The target was the copper-transporting P-type ATPase from Poriferisphaera corsica.

Target sequence: MVCGEASVVMKGCKISLLGEGIKEFVMSTVVIKISGMKCEGCVGEVQARLSKVRGVRTAVVDLASCEASVQIEDGVADVDMLMAVVKDAGFDAAPAFGS

Starting nanobody, numbered sequentially along the chain: QVQLQESGGGSVQAGGSLKLSCAASGRTDSIDSMGWFRQAPGQDREFVATIYGESSAPYADSVKGRFTISRDNAKNTGYLQMNSLKPEDTAVYYCAALARGPDRPYSYEAYWGQGTQVTVSS

This is the structural model for those sequences.
Amino acid sequence: MVCGEASVVMKGCKISLLGEGIKEFVMSTVVIKISGMKCEGCVGEVQARLSKVRGVRTAVVDLASCEASVQIEDGVADVDMLMAVVKDAGFDAAPAFGS
Amino acid sequence: QVQLQESGGGSVQAGGSLKLSCAASGRTDSIDSMGWFRQAPGQDREFVATIYGESSAPYADSVKGRFTISRDNAKNTGYLQMNSLKPEDTAVYYCAALARGPDRPYSYEAYWGQGTQVTVSS
């Protein structure tokens, strides 16, 4: 059973020197469609809130596409947590369809 | 694994209303969100609305206030209520679903319907 490629080397547990049961965190990217964002201030607020969620590695919010790209650690953060954060910031959100 | 079938398209006069339906079959318990997209001749497919759960529903600015997306999980069916229709809403409307993959619970697969034509006359 093989997980998809997980770039968790920077987690310290996968510094190649160990060679033993390296603790791999499965990372996923969740793209979120967000409606109601009209200005860069809104973008910054949503990005800051998403970045503070436990298990979120990165969050980038783009005003032009009205989407957030969020890297999460599977099992620590999940889609429901991300949706709640955006909704609490005052915006409607749902997972985006690719492209 | 998931099949989507749209219905409810047709021709209406400007100012009229239509309700589109999207029946899902197959692995419907894996569907986390449903959405609607549209494509007019000579244009790229355009996001219209999506719904996660029963209450969080982003809309394209061009349809906000006029269109309402909903879903009935007991019937595995999504809906798009389109009010105050305008000629620029003329397009083929596609239903879409995001389903969790069998091997990765946070890895979505997108499924698309065949599309239903909506024509709005002046």
């Amino acid at each position: 059973m093989v997980c998809g490629e997980a770039s968790v080397v920077m987690k310290g547990c996968k510094i190649s020197l160990l060679g033993e049961g390296i603790k791999e965190f499965v990372m996923s990217t969740v793209v979120i469609k967000i409606s109601g964002m009209k200005c860069e201030g809104c973008v910054g607020e949503v990005q800051a809130r998403l970045s503070k969620v436990r298990g979120v590695r990165t969050a980038v919010v783009d005003l032009a596409s009205c989407e957030a790209s969020v890297q999460i650690e599977d099992g620590v953060a999940d889609v429901d947590m991300l949706m709640a954060v955006v909704k609490d910031a005052g915006f409607d959100a749902a997972p985006a369809f690719g492209s | 694994q998931v099949q989507l079938q749209e219905s409810g398209g047709g021709s209406v006069q400007a100012g009229g209303s239509l309700k589109l339906s999207c029946a899902a079959s197959g692995r419907t318990d894996s569907i986390d969100s449903m959405g609607w997209f549209r494509q007019a001749p000579g244009q790229d497919r355009e996001f219209v609305a999506t719904i996660y759960g029963e209450s969080s529903a982003p809309y394209a600015d061009s349809v906000k206030g006029r269109f309402t997306i909903s879903r009935d999980n007991a019937k595995n069916t999504g809906y798009l209520q389109m009010n105050s229709l305008k000629p620029e809403d003329t397009a083929v409307y596609y239903c879409a679903a995001l389903a969790r993959g069998p091997d990765r619970p946070y890895s979505y697969e997108a499924y698309w319907g065949q599309g239903t034509q909506v024509t709005v006359s002046s």

All structures here were modelled, and every statement about binding is a prediction drawn from the modelled interface, not a measurement.

The first step, M34L/P58E/L98V/A110W, scored far below the starting design and gave no reliable pose. Binder P58 in CDR2 had rested on target K33, D92, A93 and A94, while L98 in CDR3 had covered target P95 and F97. A glutamate near D92 may have been repelled, but no single swap could be blamed.

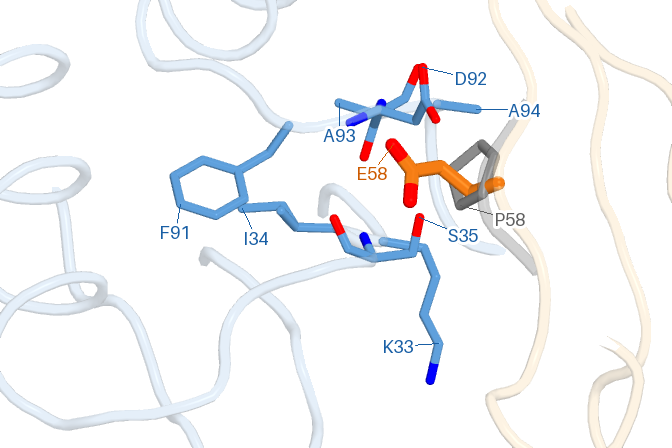
P58E laid onto the earlier pose near target K33 and D92, with the old side chain gray, the new one orange and target residues blue. Each close-up shows one of several predicted models, with close polar atoms joined by dashes; some don't hold up in repeat predictions, and the text doesn't count them.

With Y106S/A110E, both in CDR3, predicted binding improved. Binder Y106 had leaned against target D74 and D78, and the smaller serine hydrogen-bonded to D74. Binder A110 had made no lasting contact, whereas glutamate lay against target F97 and hydrogen-bonded to the backbone of G98. Its extra reach plausibly helped, although the two effects were not separated. This became the template.

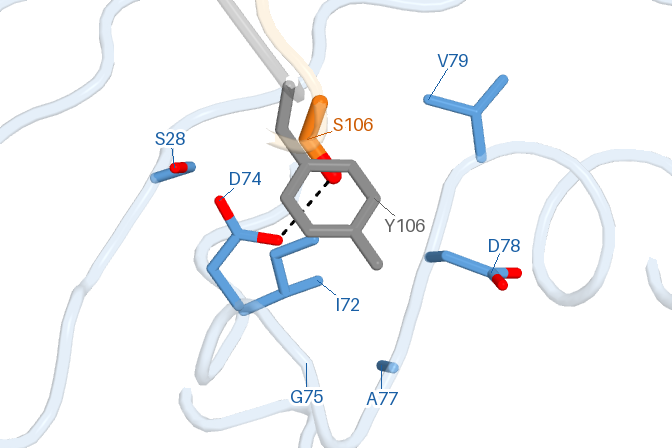
Y106S beside target D74 and D78.

S33P/G35D/Y108W/E110L sent computed binding sharply down, and the complex could not be placed with confidence. Leucine could not supply the hydrogen bond made by binder E110, and tryptophan enlarged a ring already seated on target V79 and P95. In CDR1, S33 and G35 had only grazed target F97, where an aspartate would probably be poorly solvated.

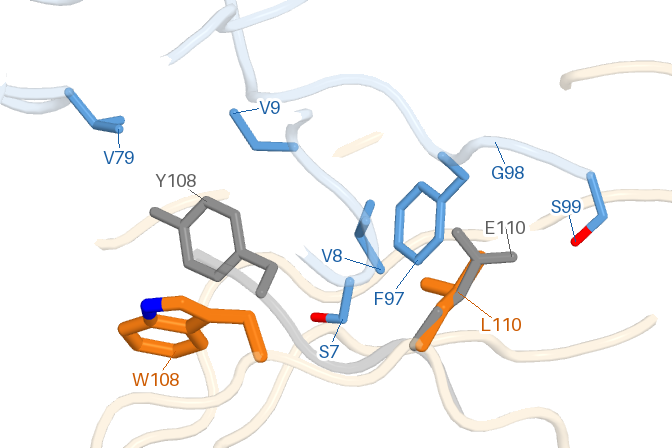
Y108W and E110L laid onto the earlier pose near target V79, F97 and G98.

The CDR3 swaps L98Y/R100E/R104Y/P105T also scored far below the template, without a dependable pose. Binder L98 had covered target P95 and F97, and P105 had touched target D74; the two arginines had made little contact. Removing both and adding a glutamate made the loop more negative, which may have suited the target's D74, D78 and D80 poorly.

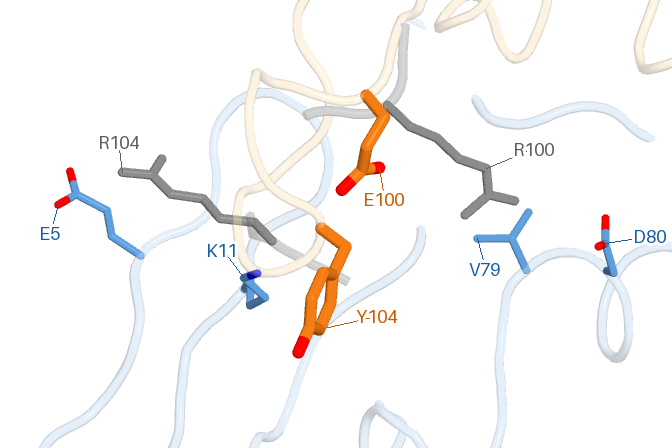
R104Y and R100E laid onto the earlier pose, with target E5, K11, V79 and D80.

For T50V/L98M/Y108W/E110F, the modelled interface deteriorated badly and no trustworthy pose emerged. All four binder positions had been in contact: T50 with target A94, L98 with P95 and F97, Y108 with V79 and P95, and E110 with F97 and G98. Making the surface greasier apparently did not make up for altered shapes and a lost hydrogen bond.

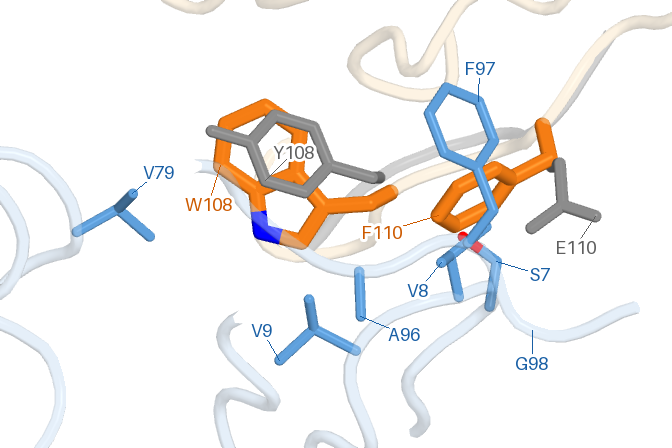
Y108W and E110F laid onto the earlier pose near target V79, F97 and G98.

L98F/R104F/P105L was expected to be a much weaker binder, and its placement was uncertain. A rigid ring replaced the leucine on target P95 and F97, while the CDR3 loop lost a charge and the proline that had met target D74. Either crowding or a changed loop shape could have been responsible.

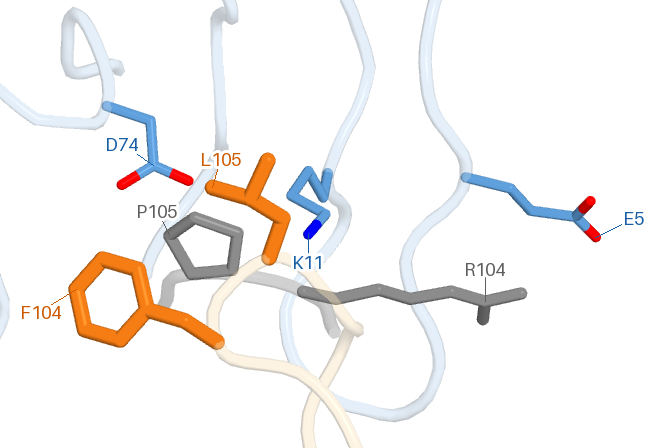
R104F and P105L laid onto the earlier pose, with target E5, K11 and D74.

S55T/S56N/A57I/G101R scored above the template and replaced it. In CDR2, T55 kept a hydrogen bond to target K87, now through its own backbone, and N56 traded serine's bond to the target A93 backbone for packing against M83. Binder I57 only brushed the target, R101 in CDR3 made no persistent contact, and P58 came off target K33. The contacts did not clearly explain the gain.

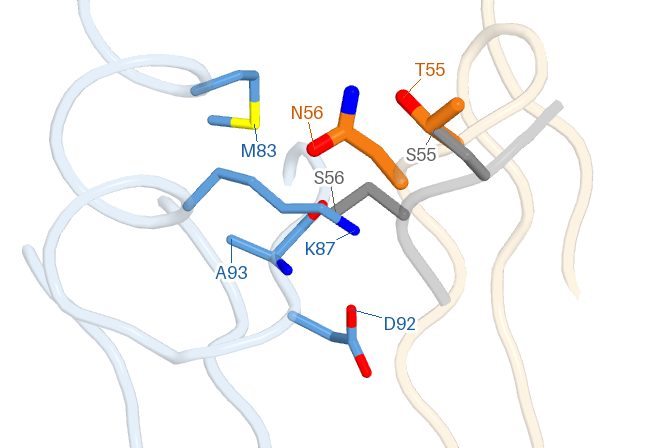
S56N and S55T beside target M83, K87, D92 and A93.

Computed binding fell steeply with T55E/N56I/A97M/S106H, and the pose shifted. Binder E55 lost target K87, I56 moved from M83 to the charged D92, a poor partner for a hydrocarbon, and M97 still only skimmed F97. Binder H106 gave up serine's bond to target D74, lying on D78 and hydrogen-bonding to D80 instead. Binder R100 formed a salt bridge with D80, while Y52 lost both D80 and V79.

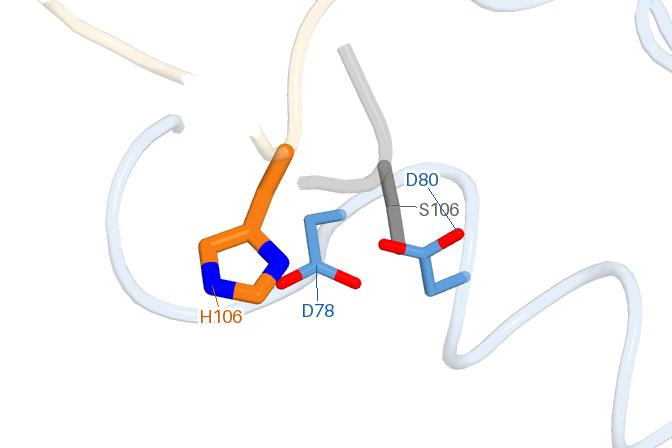
S106H near target D78 and D80, with the old binder laid onto the new pose.

S33V/Y59L/S106H improved predicted binding and became the template. Valine in CDR1 packed on target P95 and F97, a nonpolar surface that serine had scarcely reached, while binder L59 made no lasting contact. The pose shifted much as before: H106 met target D78 and D80, R100 paired with D80, T50 moved from A94 to F97, and Y52 released V79 and D80. Binder L98 also gained target A96. Since S106H appeared in both steps, the previous loss probably came from its companion swaps.

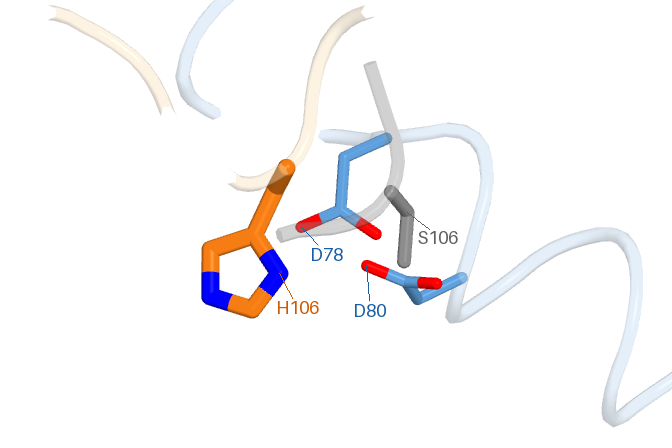
S106H against target D78 and D80, with the old binder laid onto the new pose.

P58Y/A97D/L98P scored far below this new template and yielded no credible pose. Binder P58 had touched target K33, and L98 now spanned target P95, A96 and F97. Proline at 98 would shorten that side chain and remove a backbone hydrogen-bond donor, and the neighbouring aspartate could have upset the base of CDR3.

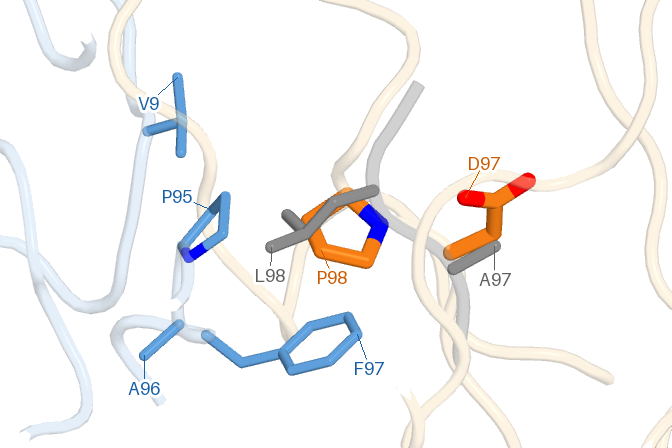
L98P and A97D laid onto the earlier pose near target P95, A96 and F97.

After L98N/E109P/E110H, predicted binding was greatly reduced and the pose unresolved. Asparagine put a polar amide where leucine had covered nonpolar target residues. Binder E109 had no steady partner, but E110 had lain on target F97 and hydrogen-bonded to both the G98 backbone and S99, an arrangement histidine was unlikely to reproduce.

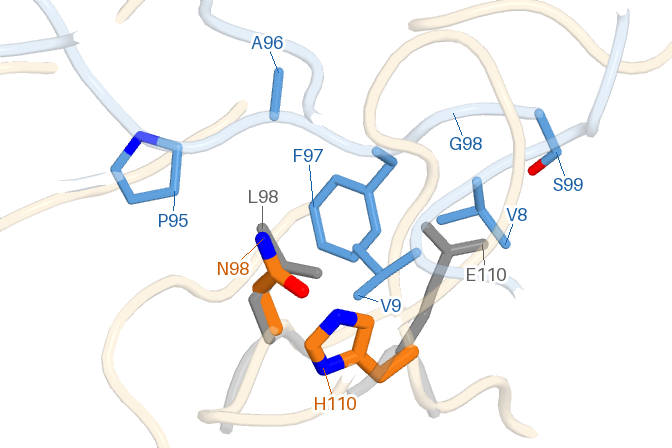
E110H and L98N laid onto the earlier pose along target P95 to S99.

V33I/Y52P made the modelled interface much worse. Binder I33 kept valine's contacts with target P95 and F97, but P52 lost the packing that tyrosine had made on target A94 and P95. Framework F47 also came away from target K33. The missing CDR2 ring was the likelier cause, though it was not tested alone.

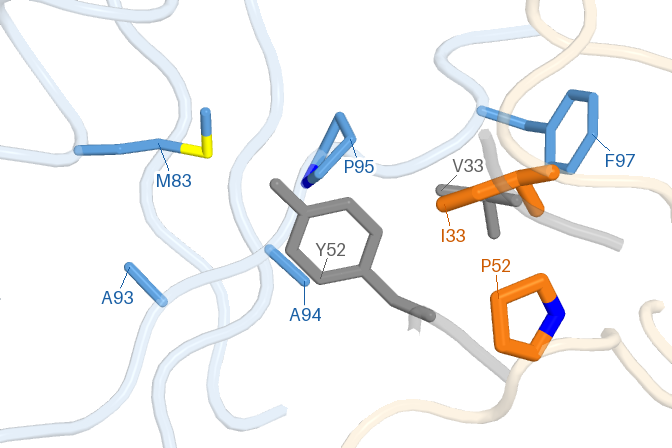
V33I and Y52P near target A94, P95 and F97.

With A97K/L98I, computed binding dropped a long way and no convincing pose was found. Binder A97 had only grazed target F97, so a long, charged lysine may have been hard to accommodate. Isoleucine retained leucine's size but branched nearer the backbone, which may have spoiled the fit on target P95, A96 and F97.

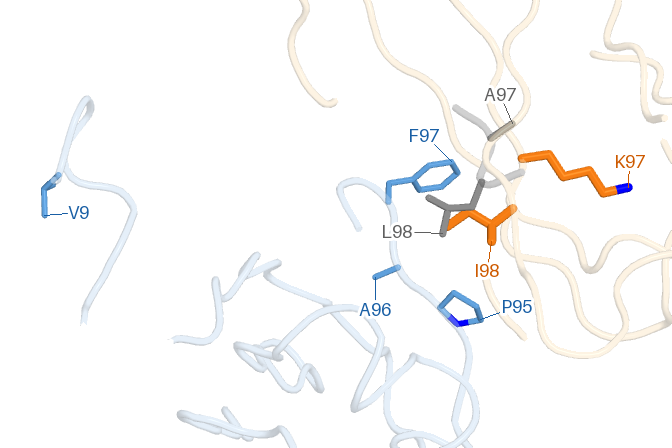
L98I and A97K beside target P95, A96 and F97.

Y52H/E109G was expected to be a weaker binder than the template. Histidine still lay on target A94 and P95, and binder position 109 made no steady contact before or after, so the contacts offered no explanation. A smaller, more polar ring or a more flexible CDR3 might have accounted for it.

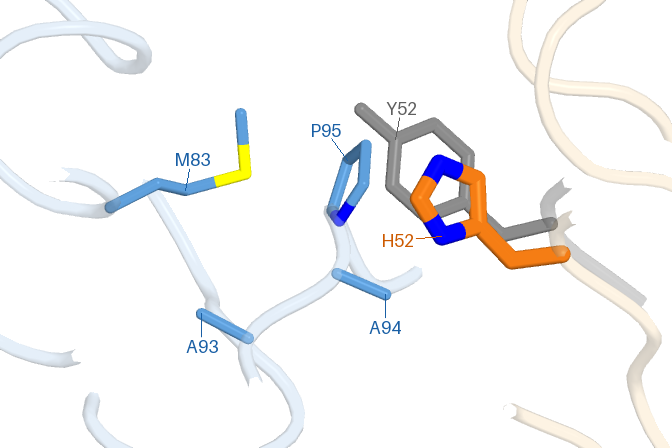
Y52H beside target A94 and P95.

Y52V/H106T/Y108E/E110M scored far lower, leaving no reliable pose. These swaps removed the binder's rings from target A94, P95, V79 and D78, along with the glutamate that bonded to G98 and S99. They also put a negative charge at 108, close to target D80, where repulsion would be expected.

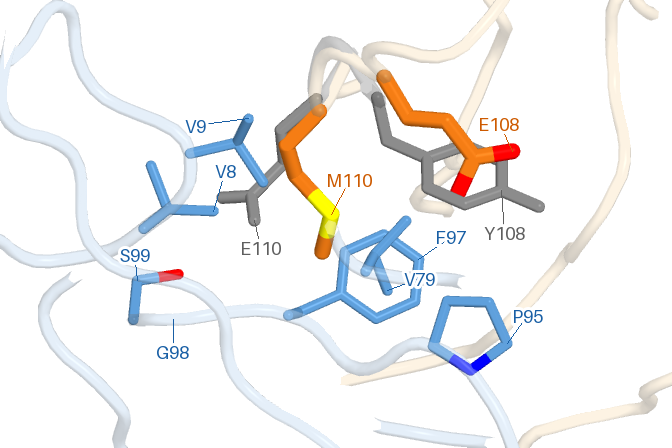
E110M and Y108E laid onto the earlier pose near target V79, P95 and F97 to S99.

Predicted binding was sharply reduced by D29S/V33A/H106Y/S107T. Binder A33 barely reached target P95 and F97, and Y106 packed on target I72, D74 and D78 without histidine's bond to D80; positions 29 and 107 had no stable contacts. The pose moved partway back toward the original, with binder Y52 regaining target D80 and M83, while R100 lost its salt bridge and L98 lost target A96. This suggested that V33 and H106 had helped hold the template's pose.

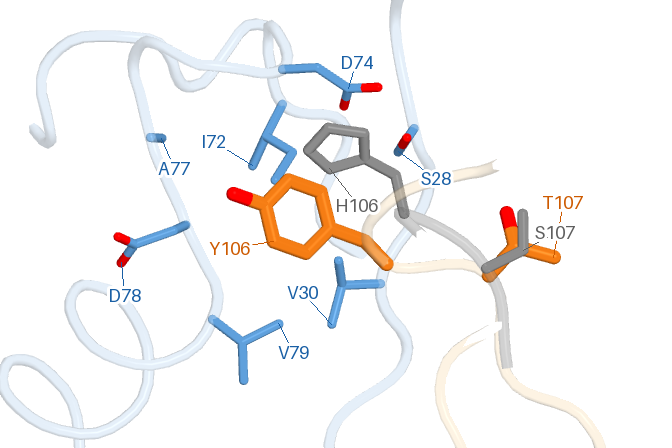
H106Y and S107T near target I72, D74 and D78, with the old binder laid onto the new pose.

G35T/Y108R scored well below the template, a large loss despite several new contacts. Binder R108 formed a salt bridge with target D80 and stayed on P95, but gave up V79. Binder T35 packed on target F97, while V33 and T50 both lost it. The threonine may have displaced its neighbours, and the extra salt bridge evidently did not compensate.

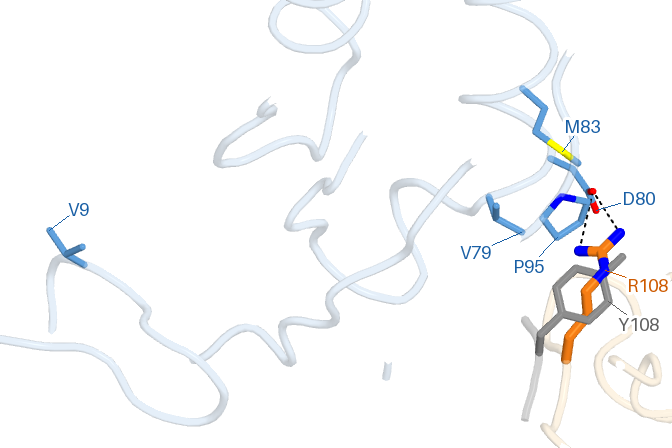
Y108R near target V79, D80 and P95.

With Y52W/Y108E, the modelled interface deteriorated severely and the binder had no well-defined position. Both tyrosines had flanked target P95, with Y52 also on A94 and Y108 on V79. Tryptophan may have been too bulky, and glutamate again offered a charge to a nonpolar patch beside target D80.

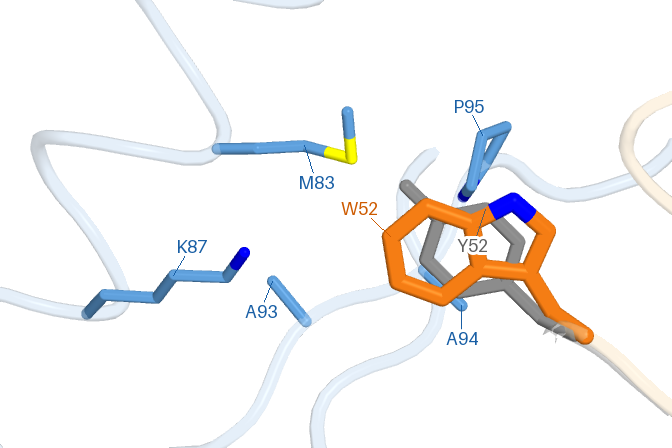
Y52W laid onto the earlier pose near target M83, A94 and P95.

G35R/L98I drove computed binding far down, again without a trustworthy pose. Binder G35 had sat just within reach of target F97, probably leaving little room for arginine, and isoleucine altered the contact with target P95, A96 and F97. As L98I never appeared alone, its share remained uncertain.

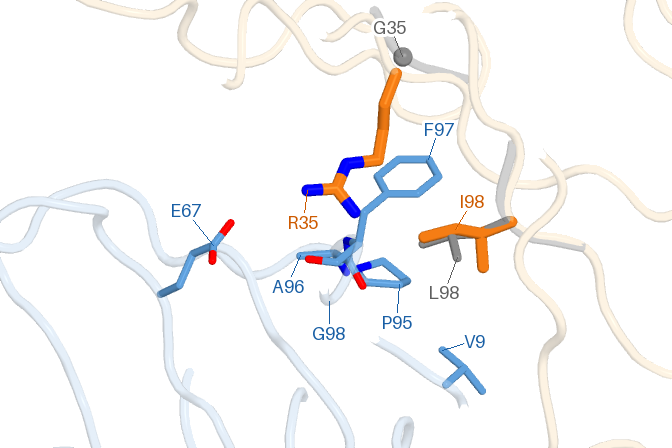
L98I and G35R laid onto the earlier pose near target P95, A96 and F97.

The best design was the template established by S33V/Y59L/S106H. It scored far above the start, had a confidently predicted interface, and carried S33V/S55T/S56N/A57I/Y59L/G101R/Y106H/A110E in all.

Final sequence: QVQLQESGGGSVQAGGSLKLSCAASGRTDSIDVMGWFRQAPGQDREFVATIYGETNIPLADSVKGRFTISRDNAKNTGYLQMNSLKPEDTAVYYCAALARRPDRPHSYEEYWGQGTQVTVSS

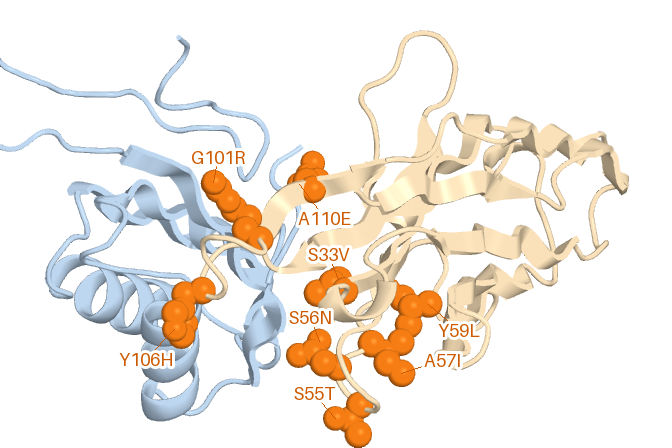
The whole final complex, with the target pale blue, the binder pale orange and side chains that differ from the start shown as orange spheres.

The predictions favored a close, largely nonpolar fit around target P95 and F97. Binder V33 and L98 touched both; F37, T50, A96 and W112 surrounded F97; and the tyrosines at 52 and 108 flanked P95, reaching target A94 and V79 respectively. Binder F47 and P58 rested on target K33.

Around that core, the models favored complementary polar groups: binder E110 hydrogen-bonding to the target G98 backbone and S99, N56 bonding to D92, and H106, R100 and R104 facing the acidic patch of D74, D78 and D80. In the final model, the two arginines made salt bridges with D80 and D74 respectively.

The predictions argued for keeping glycine at binder position 35 and alanine at 97, and against replacing L98, Y52, Y108 or E110, or making CDR3 more acidic where it faced the target's aspartates. Every variant that changed L98 lost a reliable pose, even with similar hydrophobic side chains. Because swaps always came in groups, these preferences were inferences from recurring patterns rather than isolated effects.